# A nanobody against a LuxR-family regulator from Olsenella

The target is a LuxR-family transcriptional regulator from Olsenella.

Target sequence: MAGQSVLEGEVLERATTLGGSVVTGDESALAPLSQREREVVRLVSEGLDNSQIAARLFLSEGTVRNHISAILAKLALRNRTQIAVFYYKRCQ

Starting nanobody, numbered sequentially along the chain: EVQLVESGGGQVETGGSLRLSCQASGSISSFDIVAWFRQRPGKEREFVATIRISTGSTTYGSSVKGRFTISRDNAKSTVYLQMNSLKPEDTAVYYCYADSYDDNSWGQGTQVTVSS

This is the structural model for those sequences.
């Protein structure tokens, strides 16, 4: 199943991302967050800045800042750097 | 109270390499993760790379994947960031971050300047 194996792997990767997010590891610690907020967490954790996140998600930078504020409040974190730390400690 | 000391920063030309070191004041075997972050001029501090000490598992930011490698040497209580194929946009202050189950620490940062 060379084509199936390759297609299965690629299809699984694509299917995993078709919902607008990539799920890796155990993301149960993100349960308080909306799907959009989880997407922002993942992109912050990839090292993207707000303009890059806004472009990726088709949002304004103001909207991205609002999501980050909500994430910080919901996860009881103090700053953007702690979002990435939280993600790698708890979700990976 | 773990203390972290970064070293290895400096000035390098585009395409060059540098290796950063983050030495801990005690054994790193008690840490959960060690990570590198950077702050580019005018930007917020952003994720670069992390290693989970217990497993050696690594993860990289999208802009550095394939060019940077994080590694550890438990005997020397040190975590490294090998930076290859450096670009001007990699110019930043690089910070080491370590997190144990009860505590966390930041280093003071080391400057990396990549000239064109």
């Amino acid at each position: 199943m060379a084509g199936q194996s390759v297609l299965e792997g690629e299809v699984l990767e694509r299917a995993t991302t078709l919902g607008g997010s990539v799920v890796t590891g155990d993301e149960s610690a993100l349960a308080p967050l909306s799907q959009r907020e989880r997407e922002v967490v993942r992109l912050v954790s990839e090292g993207l800045d707000n303009s890059q996140i806004a472009a990726r998600l088709f949002l304004s930078e103001g909207t991205v800042r609002n999501h980050i504020s909500a994430i910080l409040a919901k996860l009881a974190l103090r700053n953007r750097t702690q979002i990435a730390v939280f993600y790698y400690k708890r979700c990976q | 109270e773990v203390q972290l000391v970064e070293s290895g920063g400096g000035q390098v030309e585009t395409g060059g390499s540098l290796r950063l070191s983050c030495q801990a004041s005690g054994s790193i075997s008690s840490f959960d993760i060690v990570a590198w972050f950077r702050q580019r001029p005018g930007k917020e501090r952003e994720f670069v790379a992390t290693i989970r000490i217990s497993t050696g598992s690594t993860t990289y930011g999208s802009s550095v994947k394939g060019r940077f490698t994080i590694s550890r040497d438990n005997a020397k209580s040190t975590v490294y960031l090998q930076m290859n194929s450096l670009k001007p946009e990699d110019t930043a202050v690089y910070y080491c971050y370590a997190d144990s189950y009860d505590d966390n620490s930041w280093g003071q940062g080391t400057q990396v300047t990549v000239s064109s």

All structures and binding effects described here are computed predictions; none has been measured.

## CDR2 and the target's C-terminal end

For binding to the target, the first round's substitution, R52K, is predicted to be detrimental. The binder's R52, in CDR2, hydrogen-bonds to the backbone of target Y88, K89 and Q92, where a helix ends. With lysine, no reliable bound structure emerges. The charge is preserved, so arginine's broad, hydrogen-bonding guanidinium group is probably what matters.

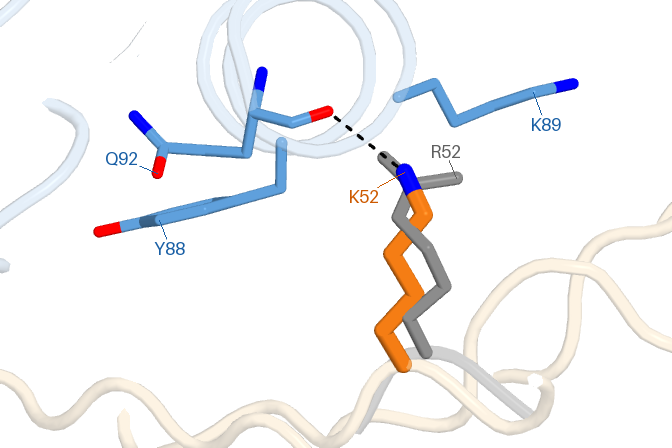
R52K beside target Y88, K89 and Q92, with the old side chain gray, the new one orange and target residues blue. Dashes in these pictures mark polar contacts in a single prediction; a bond that most other predictions lack is treated as absent in the text.

The next round examines R52I, and predicted binding is diminished. Isoleucine has no side-chain donor to offer the target backbone, which may be why this variant cannot be placed with confidence. The starting design stays.

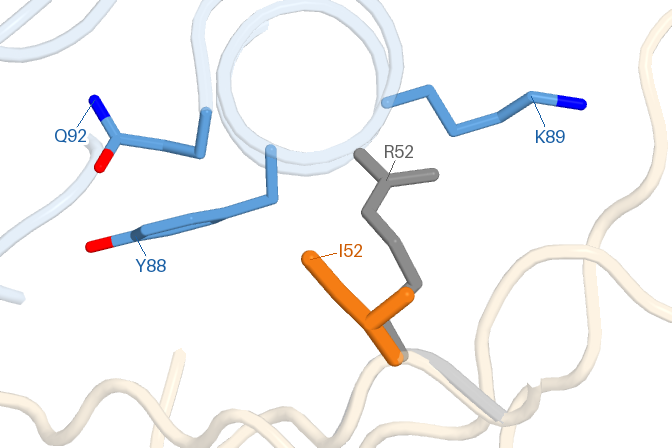
R52I laid onto the earlier pose, with target Y88, K89 and Q92.

Relative to the starting design, D32E/R52Y/S100N is predicted to disfavor complex formation. Beforehand, the binder's D32 in CDR1 forms a salt bridge with target K89, and S100 in CDR3 makes a backbone hydrogen bond to the same residue. The variant has no dependable pose. Losing R52 could be explanation enough, but the substitutions cannot be separated.

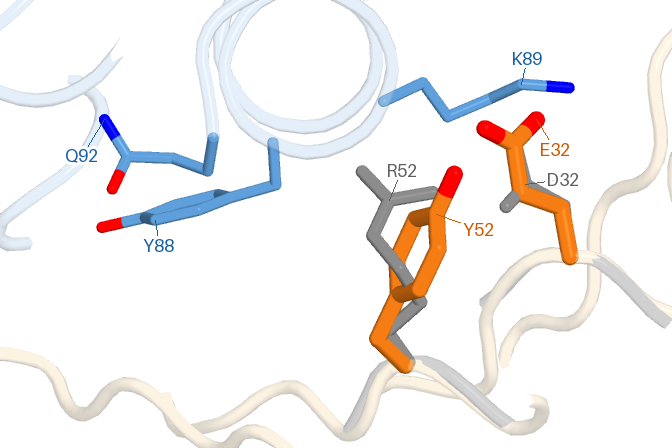
R52Y and D32E laid onto the earlier pose, with target Y88, K89 and Q92.

With I33M/T55S/T59F, the binder is predicted to hold the target far more firmly. In CDR1, M33 rests against target K89 as isoleucine did, while CDR2 position 55 makes no lasting contact either way. F59, also in CDR2, keeps threonine's contact with target Y88 and extends to Q92.

The framework adjusts too: binder R45 now meets target T81 and binder F47 meets target A84, while binder E44 loses its salt bridge to target R80. An aromatic ring against a tyrosine is an appealing explanation, though this round alone cannot assign credit. All three substitutions carry forward.

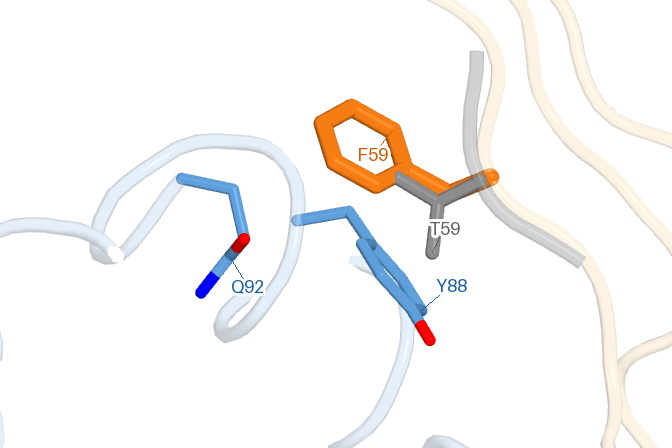
T59F with target Y88 and Q92.

## CDR1, CDR3 and the surroundings of target K89

For binding to the target, F31L is predicted to be beneficial. Neither phenylalanine nor leucine at this CDR1 position touches the target consistently, so the contacts do not explain the gain. L31 joins the best design so far.

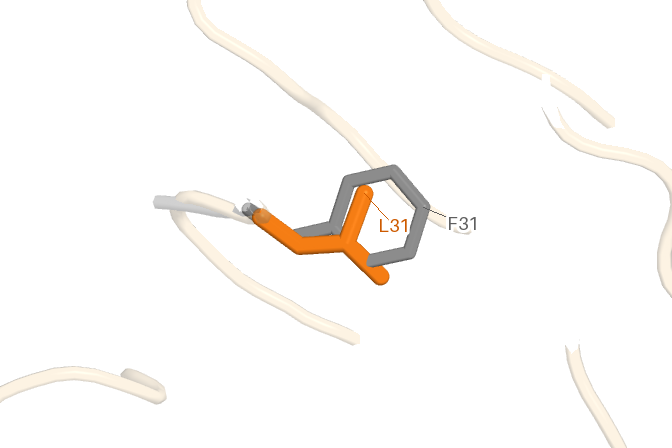
F31L, with no target residue close enough to draw.

Here M33W/Y97F/D99L is examined, and computed binding is greatly diminished. In the best design so far, binder M33 and D99 both lie against target K89, with D99 adding a salt bridge, and binder Y97 in CDR3 covers target V85. The variant yields no trustworthy complex. Leucine cannot pair with the lysine's charge, and tryptophan may crowd it, but neither effect is isolated from the loss of Y97's hydroxyl.

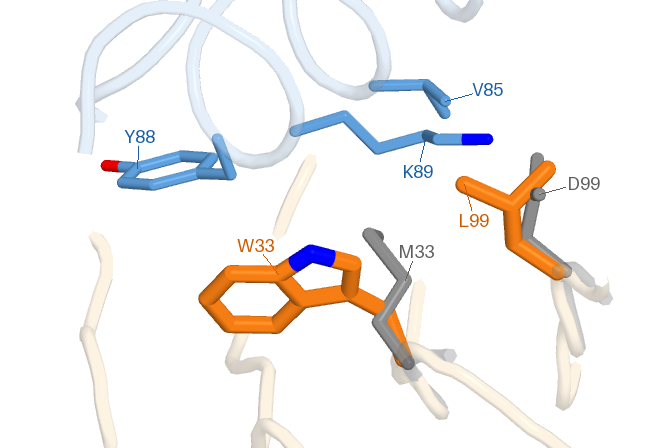
D99L and M33W laid onto the earlier pose, with target V85, Y88 and K89.

Relative to the best design so far, R52E/F59N/D99Y is expected to disfavor complex formation strongly. It removes the arginine that at this stage bonds to the backbone of target Y88 and K89, the ring against target Y88 and Q92, and the carboxylate paired with target K89. No convincing pose remains, and any of these losses could contribute.

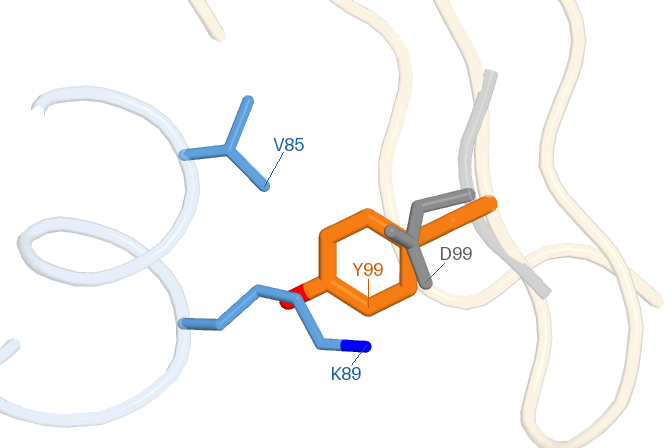
D99Y laid onto the earlier pose, with target V85 and K89.

## CDR2 against target Y88

With R52W alone, the modelled binder holds the target far less firmly. Arginine's bonds to the backbone of target Y88 and K89 give way to an uncertain placement. Tryptophan is large and has a hydrogen-bond donor, but its rigid ring presumably cannot reproduce arginine's reach and geometry.

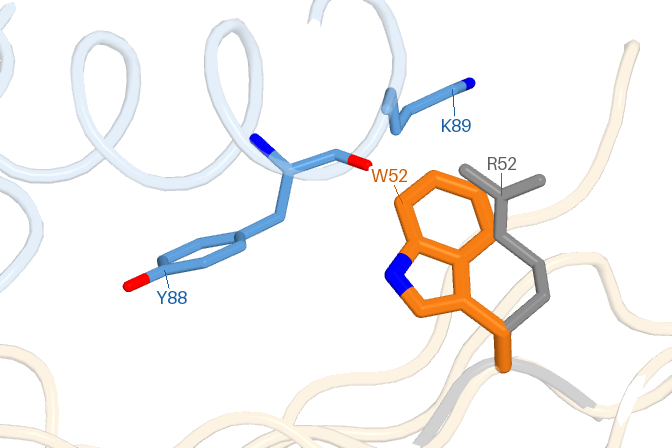
R52W laid onto the earlier pose, with target Y88 and K89.

For binding, the reversion F59T is predicted to be highly detrimental. Threonine still touches target Y88 but no longer reaches Q92, and binder F47 comes away from target A84. This isolates position 59 and supports a role for T59F in the earlier gain, perhaps through the way the neighboring framework sits on the helix.

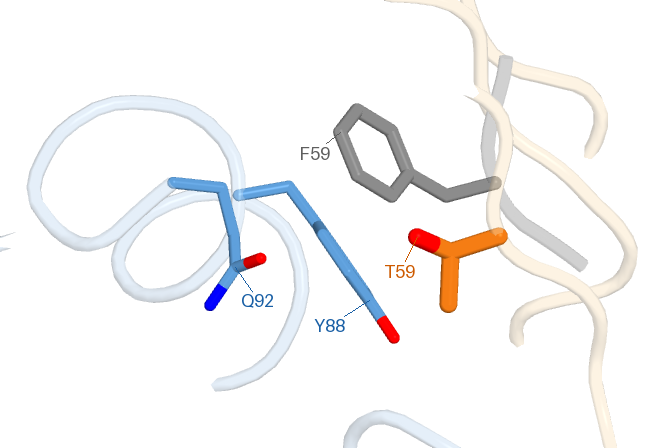
F59T with target Y88 and Q92.

This round examines R52E by itself, and predicted binding falls sharply. The binder adopts a different pose, in which glutamate has no persistent target contact. The C-terminal end of a helix presents carbonyl oxygens, so an acidic side chain is probably a poor replacement for a positively charged donor.

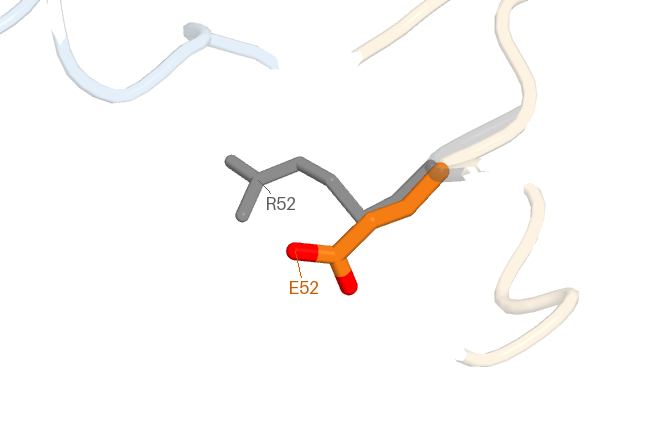
R52E with the old binder laid onto the new pose and no target residue close enough to draw.

Relative to the best design so far, F59S seems to leave predicted complex formation about unchanged. Serine keeps the contact with target Y88 and loses Q92, and a salt bridge from binder R40 to target D49 also disappears. Evidently neither the ring nor its Q92 contact is indispensable. Unlike threonine, serine preserves binder F47 against target A84, which may account for the difference. F59 is retained.

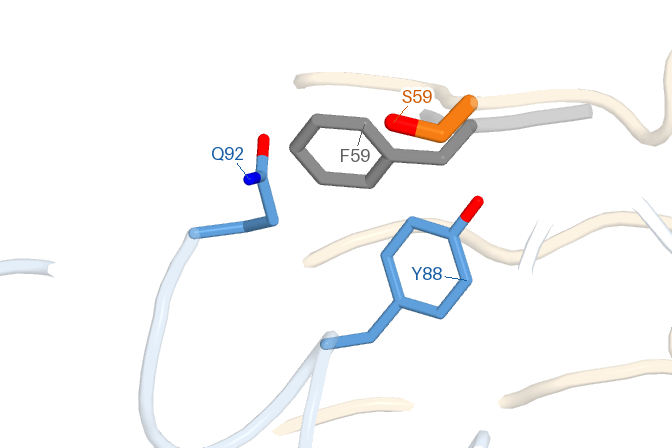
F59S with target Y88 and Q92.

## The CDR loops along target V85 to Q92

With Y101Q, the binder is predicted to hold the target more firmly. This CDR3 position has no stable target contact before or after, and the salt bridge between binder R40 and target D49 is lost, so the contacts offer no explanation. Q101 carries forward in the best design so far.

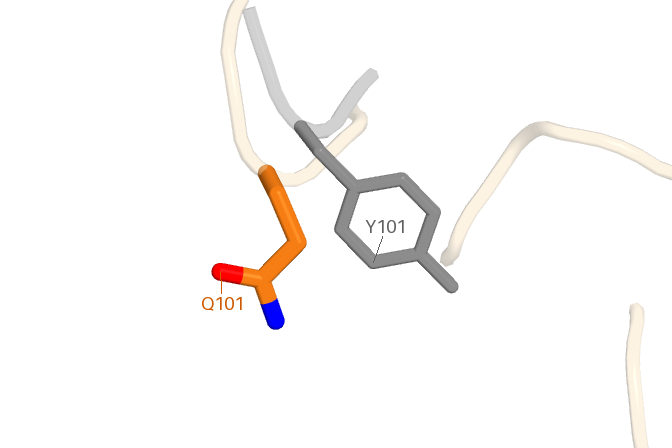
Y101Q, with no target residue close enough to draw.

For binding to the target, R52S/F59K/S100Y is computed to be very detrimental. S52 loses arginine's remaining backbone hydrogen bond, to target Y88. K59 touches target Y88 but not Q92, and Y100 gives up serine's glancing contact with target K89. Binder R40 regains its salt bridge to target D49 without rescuing the design. The result fits the other replacements of R52, though the blame may be shared.

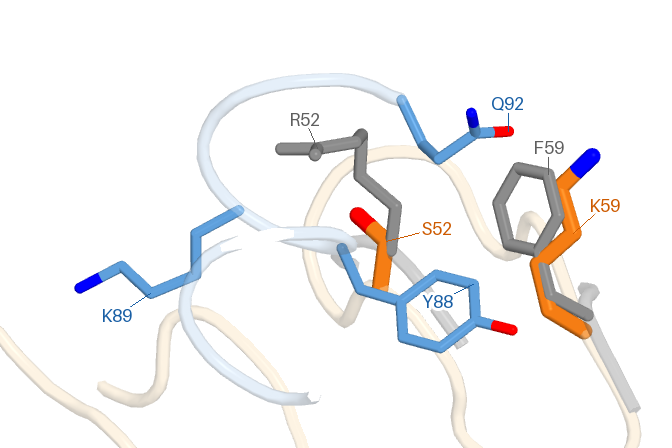
F59K and R52S with target Y88, K89 and Q92.

Next comes R52G/Y97I/D99E, which greatly diminishes predicted binding. Glycine removes the side chain that bonds to target Y88, isoleucine replaces the ring over target V85, and glutamate lengthens the acidic partner of target K89. Without a credible bound structure or a separate test, there is no telling whether the conservative D99E would be tolerated alone.

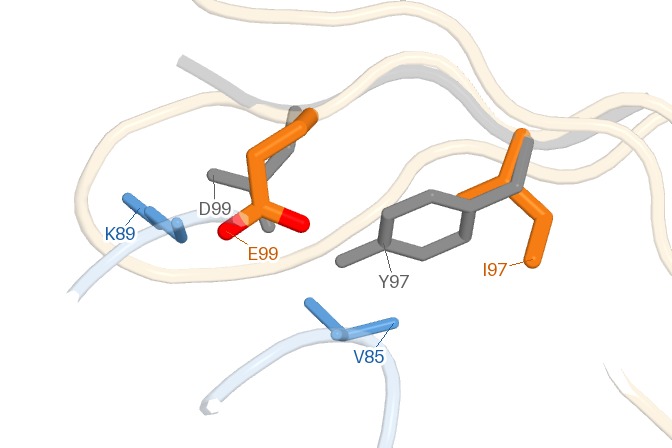
D99E and Y97I laid onto the earlier pose, with target V85 and K89.

Against the best design so far, D32K/R52Q/Y97N is predicted to disfavor the complex heavily. Binder D32 by now only grazes target K89, but a lysine there could bring like charges together. Q52 is shorter than arginine and neutral, and N97 offers target V85 little hydrophobic surface. These remain chemical inferences, since the variant's placement is unresolved.

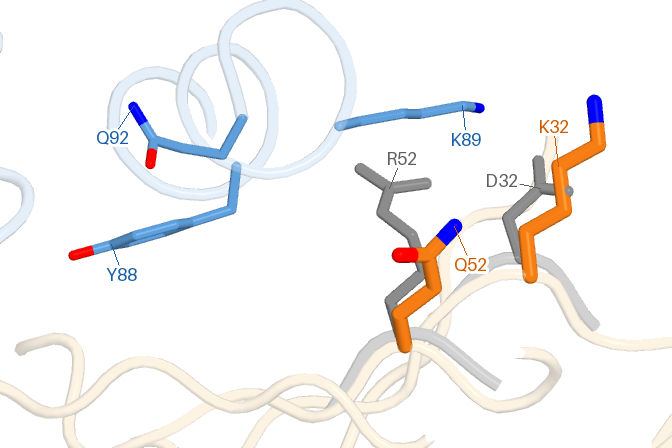
R52Q and D32K laid onto the earlier pose, with target Y88, K89 and Q92.

With D32G/F59M/S100I, the binder is expected to hold the target much less firmly. Methionine reaches target Y88 and Q92 just as phenylalanine does, and binder positions 32 and 100 lose only marginal contacts with target K89. Such small changes hardly explain so large a drop. Altered loop conformations are possible, and keeping R52 is clearly not sufficient.

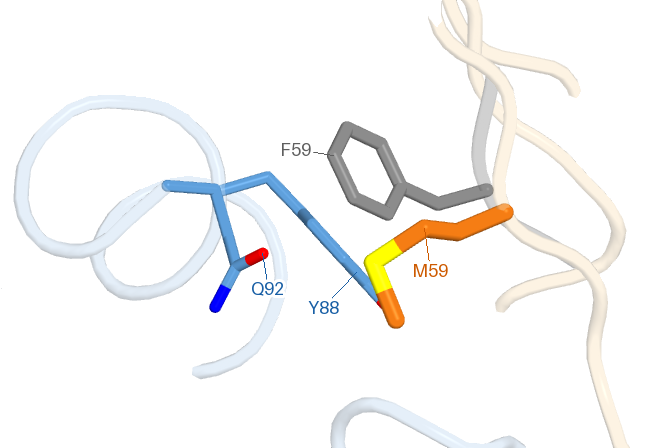
F59M with target Y88 and Q92.

For binding, F59T, now made alongside Q101, is again predicted to be highly detrimental. As before, threonine keeps target Y88 and loses Q92, and binder F47 parts from target A84. A new contact between binder M33 and target Y88 does not compensate. The repeat supports the idea that threonine here changes how the framework is seated.

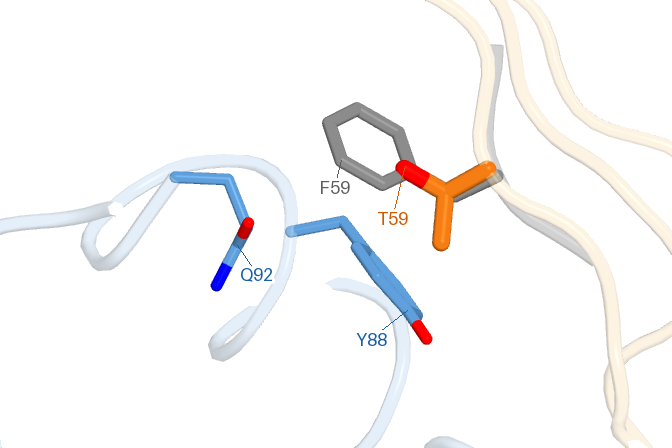
F59T shown with target Y88 and Q92.

Here M33E is examined, and modelled binding is severely diminished. An acid beside target K89 might look like a ready salt bridge, yet the variant has no well-defined pose. Methionine probably suits the lysine's aliphatic stem, whereas glutamate would be costly to bury and would add negative charge where binder D99 already supplies it.

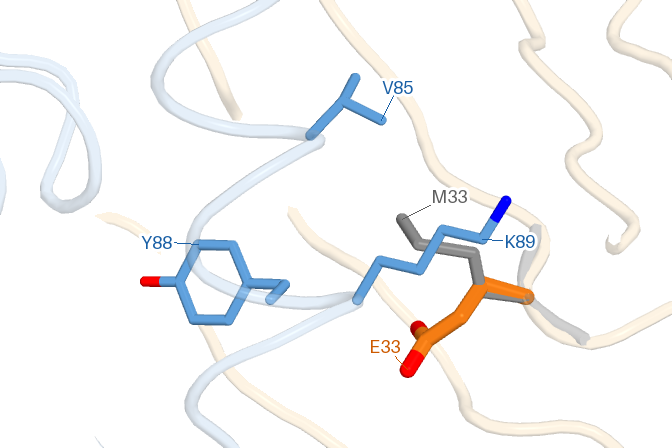
M33E laid onto the earlier pose, with target V85, Y88 and K89.

## The whole interface

The best design overall carries F31L/I33M/T55S/T59F/Y101Q. It is predicted to bind far better than the starting nanobody, and its interface is modelled with confidence.

Final sequence: EVQLVESGGGQVETGGSLRLSCQASGSISSLDMVAWFRQRPGKEREFVATIRISSGSTFYGSSVKGRFTISRDNAKSTVYLQMNSLKPEDTAVYYCYADSQDDNSWGQGTQVTVSS

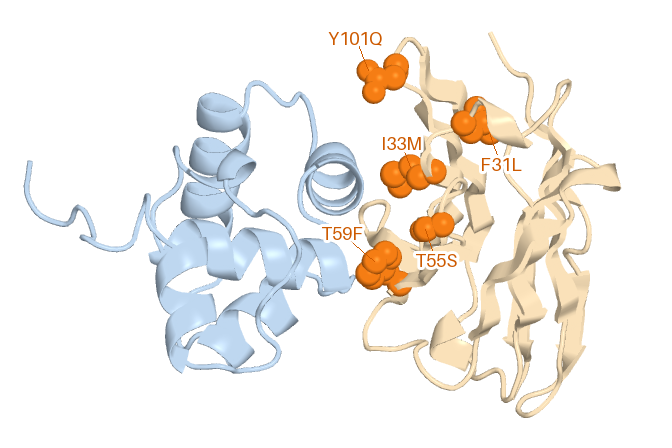
The final complex, with the target pale blue, the binder pale orange and side chains that differ from the start as orange spheres.

The predictions favor a binder that covers the target's helical face from R80 to K89 with framework as well as loops. Aromatic residues supply much of that cover: binder F37 lies on target T81, A84 and V85, binder F47 on A84 and Y88, binder Y97 on V85, and binder W106 on T81. Around them, binder E44, R45 and T50 touch target R80, T81 and Y88, respectively. Binder K43 pairs with target D49, and binder S62 shares a backbone hydrogen bond with target E46. None of these positions is varied alone, so their importance is read from the structure.

The clearest preference is for arginine at binder position 52, donating to the target backbone at Y88. Lysine, isoleucine, tryptophan and glutamate each weaken predicted binding. Around target K89, the predictions favor a flexible hydrophobic residue such as methionine at binder position 33, with the charge partner at D99, although the case for D99 rests on its contacts and on combined substitutions. At binder position 59, phenylalanine and serine do about equally well, and both keep F47 against target A84. Binder L31 and Q101 help for reasons the contacts do not reveal. Above all, the predictions argue against replacing R52, putting glutamate at position 33 or returning to threonine at position 59.